# Fitting a nanobody to the aromatic and acidic face of a SiaC family protein

This site posed a mixed chemical problem. Its largely helical surface placed phenylalanines and alanines, which favor nonpolar company, beside carboxylates, which need water or polar partners. A binder had to cover one kind of surface without stranding the other.

The target was a SiaC family regulatory phosphoprotein domain-containing protein from Gammaproteobacteria, possibly a single domain of it, and the binder was a 112-residue nanobody. Every structure and binding outcome here came from prediction, not measurement.

Target sequence: MKFEKTQRTPLVELSPESCLIKGECYPENIAEWSGPVLESLKQTMVEADSEFKVDIELYYFNSSSAKFLFDFFEFLEGSSEEGKKIRINWRYRAEDDTMQEAGEDFQEDITACEFNLVIVEYPSEEQG

Starting nanobody: EVQLVESGGGLVQAGGSLRLSCVASGIDIEYRVMAWYRQPPGNERDWVATILYRRTKYADSVKGRFTVSRDNAKNTLYLQMNSLEPEDTATYYCWDRESDIWGQGTLVTVSS

The two are predicted to dock like this:
Amino acid sequence: MKFEKTQRTPLVELSPESCLIKGECYPENIAEWSGPVLESLKQTMVEADSEFKVDIELYYFNSSSAKFLFDFFEFLEGSSEEGKKIRINWRYRAEDDTMQEAGEDFQEDITACEFNLVIVEYPSEEQG
Amino acid sequence: EVQLVESGGGLVQAGGSLRLSCVASGIDIEYRVMAWYRQPPGNERDWVATILYRRTKYADSVKGRFTVSRDNAKNTLYLQMNSLEPEDTATYYCWDRESDIWGQGTLVTVSS
């Protein structure tokens, strides 16, 4: 299942083995965008094997989109408590203090899933 | 328009307690990164505490004595200040990171 990236919403790719969330997330109506995404995750998790990998690489999200992230993590923790082995990679650019801080906050809260803080290396300037 | 209005300041004896309130309008404070700062008389504004999505951080000078919390139903951020010391005397400000809006401040005076 795939939710295409838009100007205000990230790419979401789902398979029985993995979930990728990449881009920026600040839709005008978070519930309208995130409802179908969370429903697809729930359906995918029914079909998933014992292991599931989640990669999240957000460059911006607003306060309303944080609600989606908490619902998303809550579902993953519930799935892990039911026996799935879930590994979450919070990917952020080295210079992005805001995304690093968010990842650290989520990591302290999330205890039922493996939660990794992963620095992605991009040059801070253009490469010639 | 975003507005933050602090209240609850006043005069208190050392060892006492106060709870400051920051009532927000124009935003929903749930899932907002917000903070308390304070400005002692004649000094620069100092960071006191931050409430992230679910977690809180505190300046070393207030850790264990101050607690930041929010009541989403009242759209209000709180700062519970216990075991107050004269050096806690300052004007306390509420700040919302996303809007970069500050409140007007509320004065806390701690007498020895």

Numbering runs sequentially along each chain, without an antibody numbering scheme. Each candidate carried one binder edit and was compared with the baseline, meaning the best design up to that point.

## Candidate 1: Tyr53Gly

Tyr53, in the binder's CDR2, lay against the target's Phe61, Ala66, Phe70, Ala102 and Phe106, and this edit removed its side chain. The predicted verdict was a large loss. No reliable pose emerged, probably because glycine left that nonpolar pocket empty.

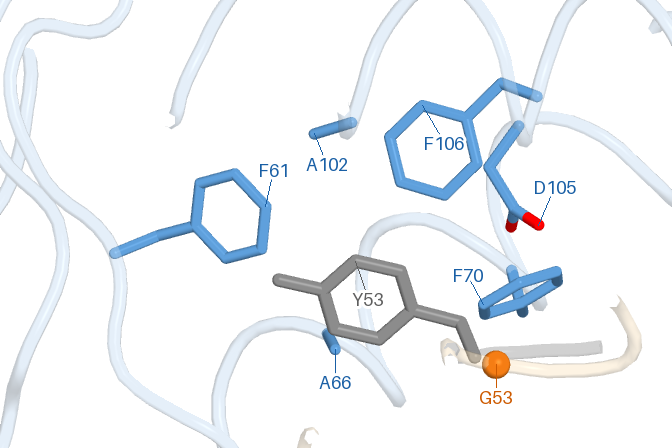
Tyr53Gly overlaid on the baseline pose, with the old side chain gray, the new residue orange, and target residues including Phe61, Phe70 and Phe106 blue. The close-ups each come from a single predicted structure, whose polar contacts are dashed; the discussion ignores those that don't recur across predictions.

## Candidate 2: Leu52Phe

The neighboring CDR2 residue, Leu52, rested on the target's Glu101 and Asp105. When phenylalanine was introduced there, predicted binding was greatly weakened.

The pose shifted, with the new ring meeting the target's Phe70, Asp105 and Phe106. Binder Lys57 gained a salt bridge to target Asp105, but binder Tyr53 lost the target's Phe61, Ala66 and Ala102. The added ring seemed to compete with the tyrosine for the aromatic patch.

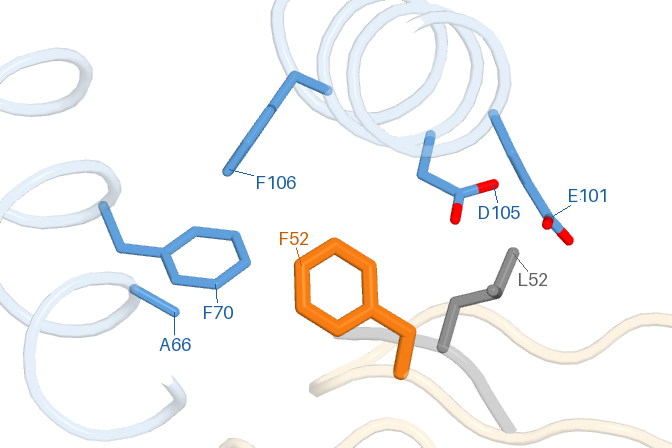
Leu52Phe with target Phe70, Glu101, Asp105 and Phe106.

## Candidate 3: Tyr53Lys

Lysine replaced the binder ring that sat among the target's phenylalanines and alanines. This edit sharply weakened modelled binding, and the complex could not be placed with confidence. A thin, flexible chain ending in a charge was presumably a poor filler for a nonpolar pocket.

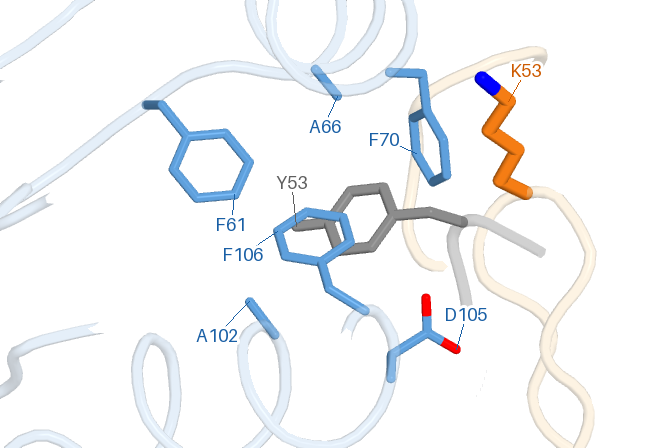
Tyr53Lys overlaid on the baseline pose, near target Phe61, Phe70 and Phe106.

## Candidate 4: Tyr53Arg

Arginine offered a flat guanidinium group in place of the tyrosine touching target Phe61, Phe70 and Phe106. The predicted advantage went to the baseline by a wide margin, and no dependable pose was found. Guanidinium can stack on aromatic rings, but that apparently did not repay the cost of burying its charge.

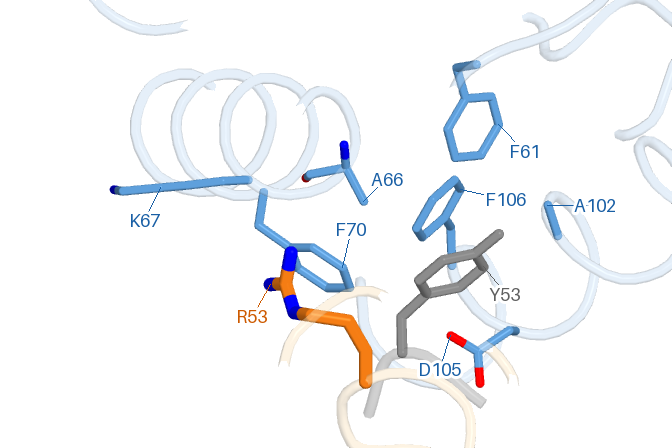
Tyr53Arg superposed on the baseline pose, beside target Ala66, Phe70 and Phe106.

## Candidate 5: Tyr31Ile

In CDR1, the binder's Tyr31 covered the target's Ala66, Lys67 and Phe70. Judged against the baseline, isoleucine conferred much poorer predicted binding. The binding mode became uncertain, suggesting that a short, branched hydrocarbon could not replace the ring's reach and flat face.

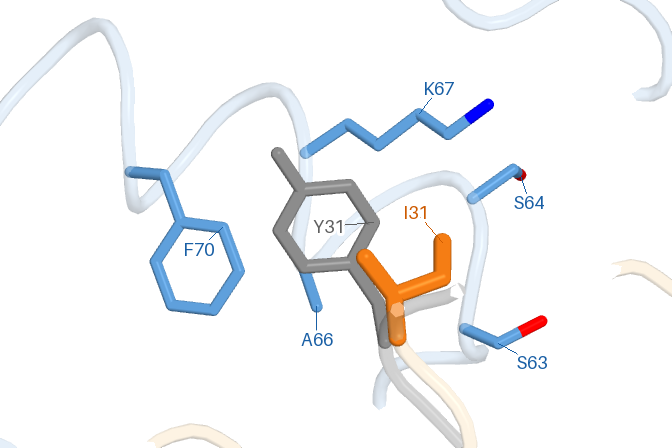
Tyr31Ile with target Ala66, Lys67 and Phe70.

## Candidate 6: Arg55Gly

Arg55, in CDR2, leaned on the target's Asp105 and Glu108. It made a backbone hydrogen bond with Asp105 and also hydrogen-bonded to the backbone of Glu108. With glycine in its place, the computed verdict was a large gain, and this candidate became the baseline.

Gly55 kept only the backbone bond to Asp105. However, binder Tyr53 gained its own backbone bond to that aspartate, and binder Tyr31 reached target Ser63. Glycine allows backbone angles that other residues find costly, so it may have let the loop settle more closely around Asp105.

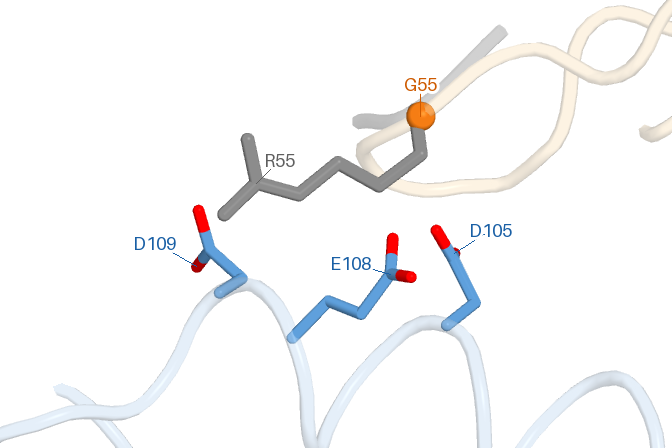
Arg55Gly with target Asp105, Glu108 and Asp109.

## Candidate 7: Leu52Phe

With Gly55 in place, binder Leu52 still touched the target's Glu101 and Asp105. When phenylalanine was introduced into this baseline, predicted binding was weakened.

This time the ring retained the leucine's partners, and binder Tyr31 picked up target Ala66. Binder Lys57, though, traded its salt bridge with target Glu101 for one with Glu104. The extra bulk may have crowded the lysine away.

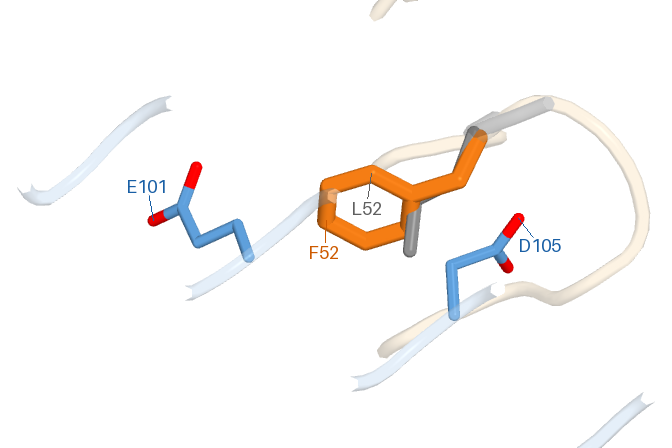
Leu52Phe beside target Glu101 and Asp105.

## Candidate 8: Tyr31Glu

Binder Tyr31 now contacted the target's Ser63, Lys67 and Phe70, and a glutamate could in principle pair with that lysine. The edit greatly weakened expected binding and left no trustworthy pose. Any charge attraction seemed too little to replace the ring's packing.

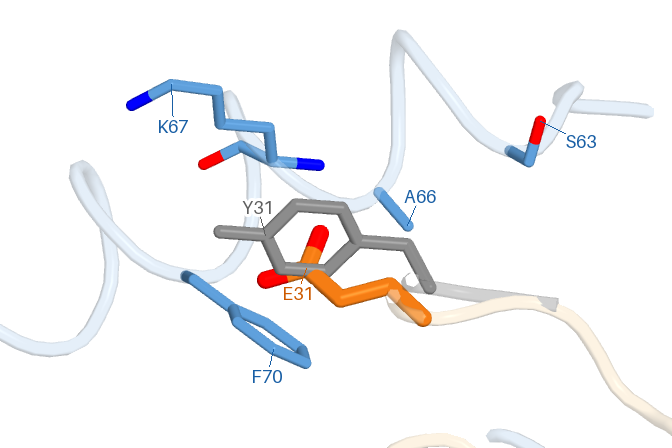
Tyr31Glu overlaid on the baseline pose, near target Ser63, Lys67 and Phe70.

## Candidate 9: Tyr31Met

Methionine supplied a long, pliable, nonpolar chain where the binder's tyrosine had met target Ser63, Lys67 and Phe70. The prediction strongly favored the baseline, and the docking was unresolved. Together with isoleucine and glutamate, this pointed to a need for the ring or its hydroxyl, although no candidate separated the two.

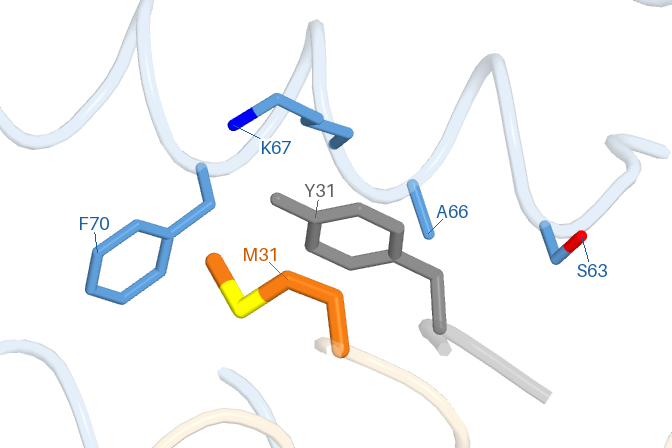
Tyr31Met with target Ser63, Ala66, Lys67 and Phe70.

## Candidate 10: Arg32Ile

Arg32, in CDR1, had hydrogen-bonded to target Ser63 in the starting design but only grazed it in this baseline. Isoleucine there conferred far weaker modelled binding, with no convincing pose. So faint a contact did not explain the result; the arginine may have supported the loop's shape or complemented the site's negative charge.

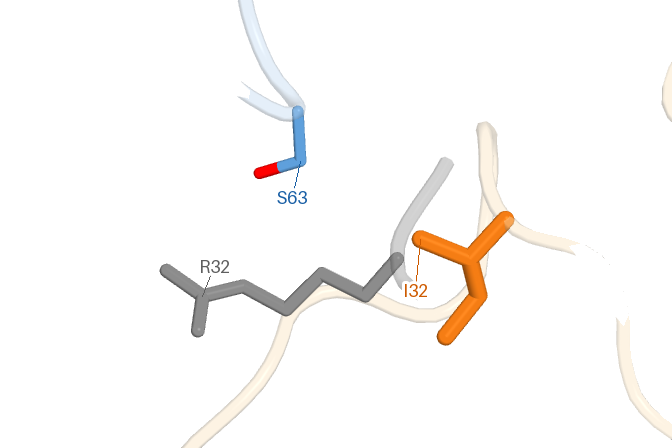
Arg32Ile next to target Ser63.

## Candidate 11: Leu52His

Histidine put a polar ring where binder Leu52 lay across the target's Glu101 and Asp105. The predicted verdict was a heavy loss.

His52 touched both acids, but binder Lys57 lost its bridge to Glu101 and gained no substitute. As with phenylalanine, a ring appeared to fit this spot less well than leucine, even one capable of hydrogen bonding.

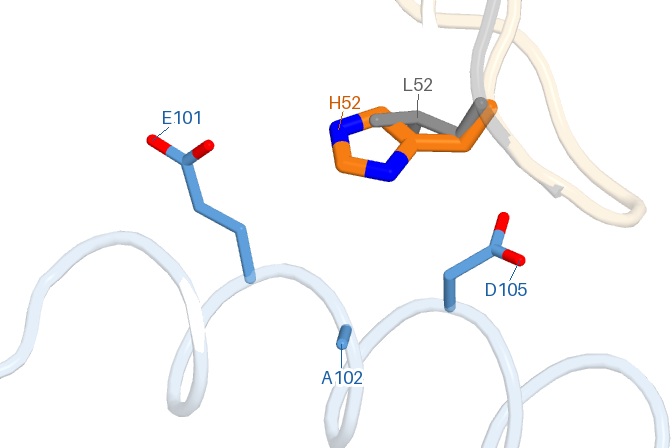
Leu52His with target Glu101, Ala102 and Asp105.

## Candidate 12: Tyr53Lys

Binder Tyr53 now combined its pocket contacts with a backbone hydrogen bond to target Asp105. When lysine was introduced into the Gly55 baseline, computed binding fell steeply and no clear pose remained. The altered loop apparently depended on the ring just as the original had.

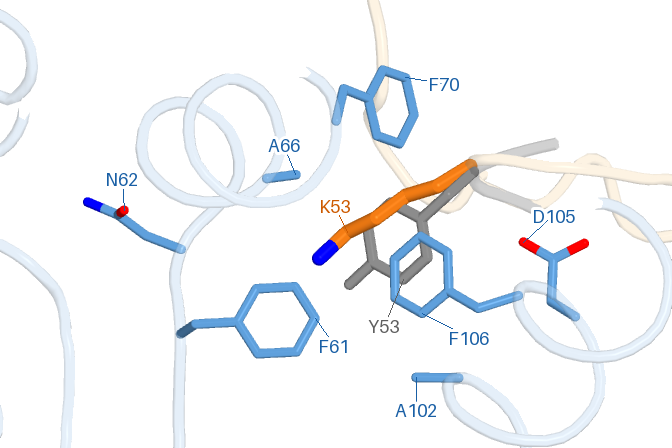
Tyr53Lys superposed on the baseline pose, among target Phe61, Phe70, Asp105 and Phe106.

## Candidate 13: Tyr53Glu

This edit placed a negative charge at the binder position enclosed by target Phe61, Ala66, Phe70, Ala102 and Phe106. It severely weakened predicted binding, and the model gave no credible arrangement. Glutamate probably combined lost packing and a buried charge with repulsion from the target's nearby Asp105.

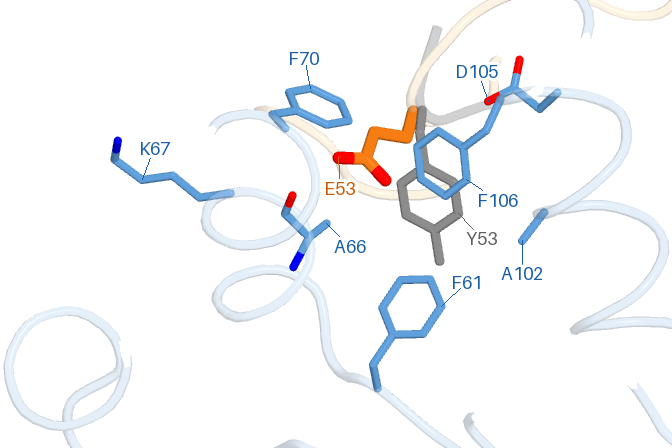
Tyr53Glu overlaid on the baseline pose, near target Phe70, Asp105 and Phe106.

## Candidate 14: Arg97Asn

Arg97, in the binder's CDR3, formed a salt bridge with target Glu101. Between the asparagine variant and the baseline, the predicted advantage lay heavily with the baseline.

Asn97 made no lasting contact with the target. Being shorter and neutral, it likely could neither reach the carboxylate nor balance its charge.

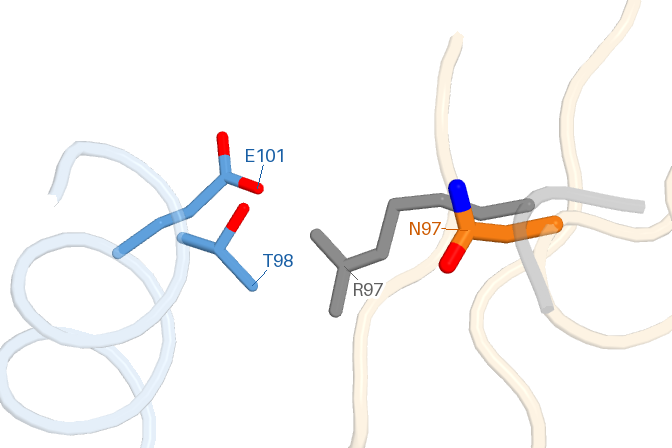
Arg97Asn with target Thr98 and Glu101.

## Candidate 15: Leu52Gly

Glycine removed the binder side chain that rested on target Glu101 and Asp105. Judged against the baseline, it conferred much lower expected binding.

Gly52 only brushed Asp105, and binder Lys57 switched from target Glu101 to Glu104. Since removing the side chain disturbed this bridge just as enlarging it had, leucine may have been a well-sized spacer that helped position the lysine.

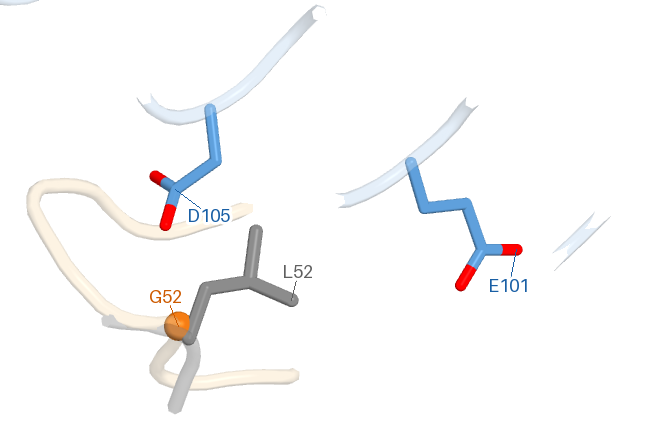
Leu52Gly beside target Glu101 and Asp105.

## Candidate 16: Tyr53Arg

Arginine was tried in the Gly55 baseline, where binder Tyr53 filled the nonpolar pocket and bonded through its backbone to target Asp105. The modelled verdict was a large loss, again without a reliable pose. Having an acid nearby did not seem to make the pocket hospitable to a cation.

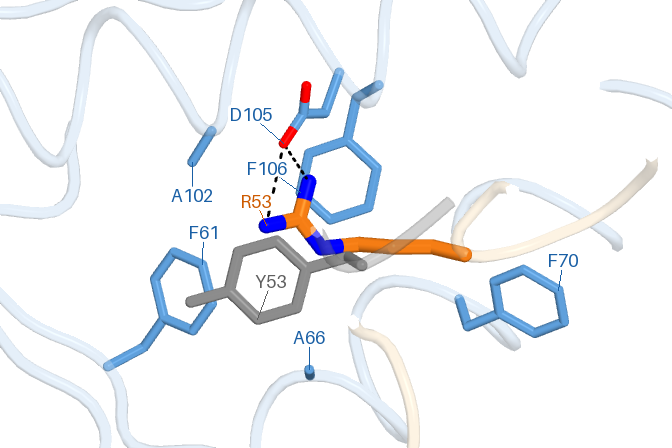
Tyr53Arg with target Phe61, Phe70, Asp105 and Phe106.

## Candidate 17: Leu52Tyr

Tyrosine brought a ring and a hydroxyl to the binder's contact with target Glu101 and Asp105. With this edit, predicted binding was weakened, though less than with histidine or glycine.

The contacts mirrored those of phenylalanine in this baseline. Both acids were still touched, binder Tyr31 gained target Ala66, and binder Lys57 moved from target Glu101 to Glu104. The large rings perhaps preserved some of leucine's packing, but the hydroxyl offered no evident rescue.

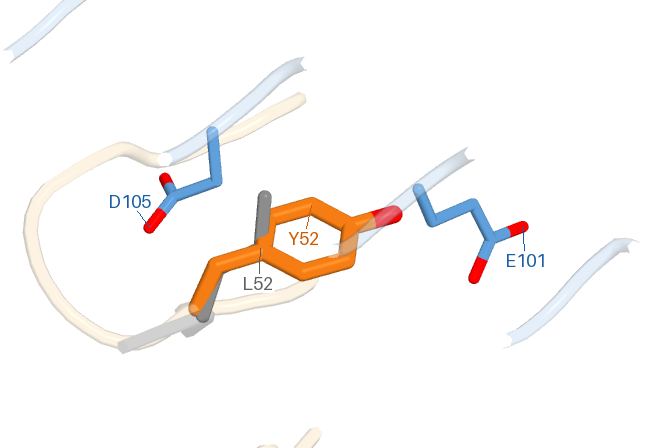
Leu52Tyr with target Glu101 and Asp105.

## Candidate 18: Arg54Ala

In the baseline, the binder's CDR2 residue Arg54 lay against target Phe70 and Asp109, formed a salt bridge with Asp109, and made a backbone hydrogen bond to Asp105. Trimming it to alanine strengthened predicted binding, and this candidate became the baseline, carrying Gly55 with it.

Ala54 kept both packing partners and the backbone bond, giving up only the salt bridge. The useful part of the residue thus seemed to lie near the backbone. The ion pair may not have repaid the cost of ordering and desolvating a long side chain.

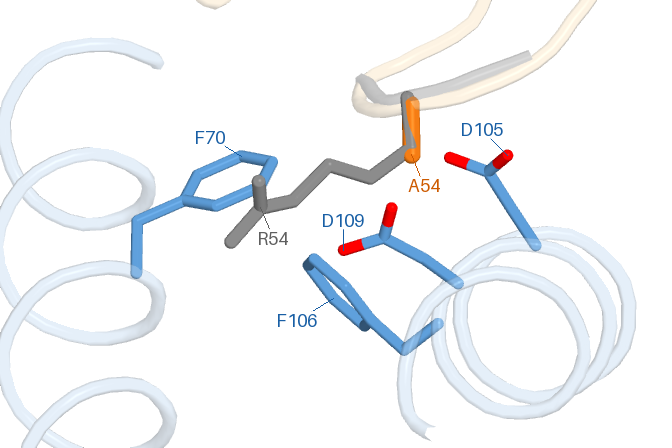
Arg54Ala with target Phe70, Asp105, Phe106 and Asp109.

## Candidate 19: Tyr53Glu

Next to Ala54 and Gly55, binder Tyr53 still held its pocket and its backbone bond to target Asp105. Against glutamate at this position, the baseline had a wide computed advantage. The variant had no well-defined pose, consistent with the pocket needing a large, uncharged occupant whichever neighbors it had.

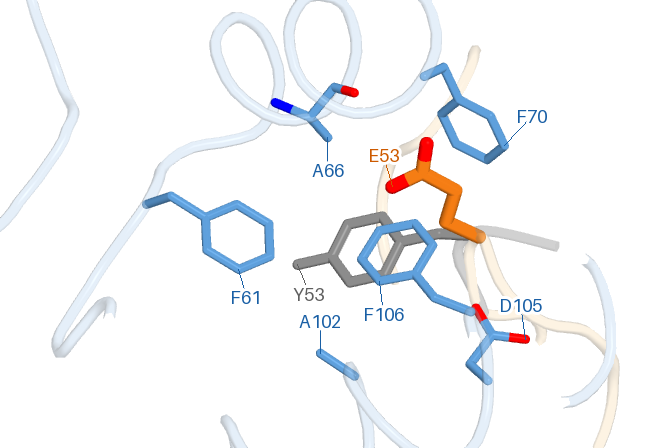
Tyr53Glu superposed on the baseline pose, among target Phe61, Phe70, Asp105 and Phe106.

## The resulting design

The best design overall was candidate 18, combining Arg55Gly and Arg54Ala. Its interface was modelled with confidence, and its predicted binding was far better than that of the starting nanobody.

Final nanobody: EVQLVESGGGLVQAGGSLRLSCVASGIDIEYRVMAWYRQPPGNERDWVATILYAGTKYADSVKGRFTVSRDNAKNTLYLQMNSLEPEDTATYYCWDRESDIWGQGTLVTVSS

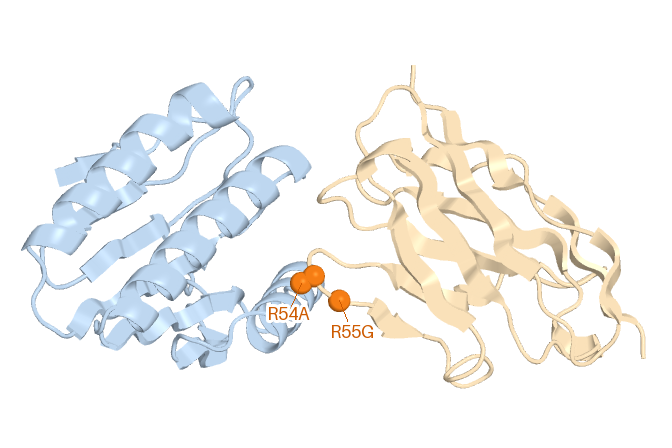
The whole final complex, with the target pale blue, the binder pale orange, and the side chains that differ from the start as orange spheres.

## What this target wanted from a binder

The predictions favored tyrosine at binder position 53, filling the pocket of target Phe61, Ala66, Phe70, Ala102 and Phe106, and at position 31, covering target Lys67 and Phe70. No other aromatic residue was tried at either. At binder position 52, leucine's intermediate, nonpolar shape did better than rings or glycine.

Positive charge was favored selectively. Binder Arg97 and Lys57 both paired with target Glu101, although only Arg97 was tested directly, and Arg32 appeared worth keeping for unclear reasons. Binder Glu98, which touched target Asn62 and hydrogen-bonded to Ser63, was never edited. At binder positions 54 and 55, alanine and glycine were preferred to arginine, leaving the backbone of residues 53 to 55 to hold target Asp105.

The models argued against emptying the aromatic pocket or putting a charge in it, replacing the binder's Tyr31 with a nonaromatic chain, disturbing the salt bridges to target Glu101, and assuming that every acid on the target needed an arginine opposite it.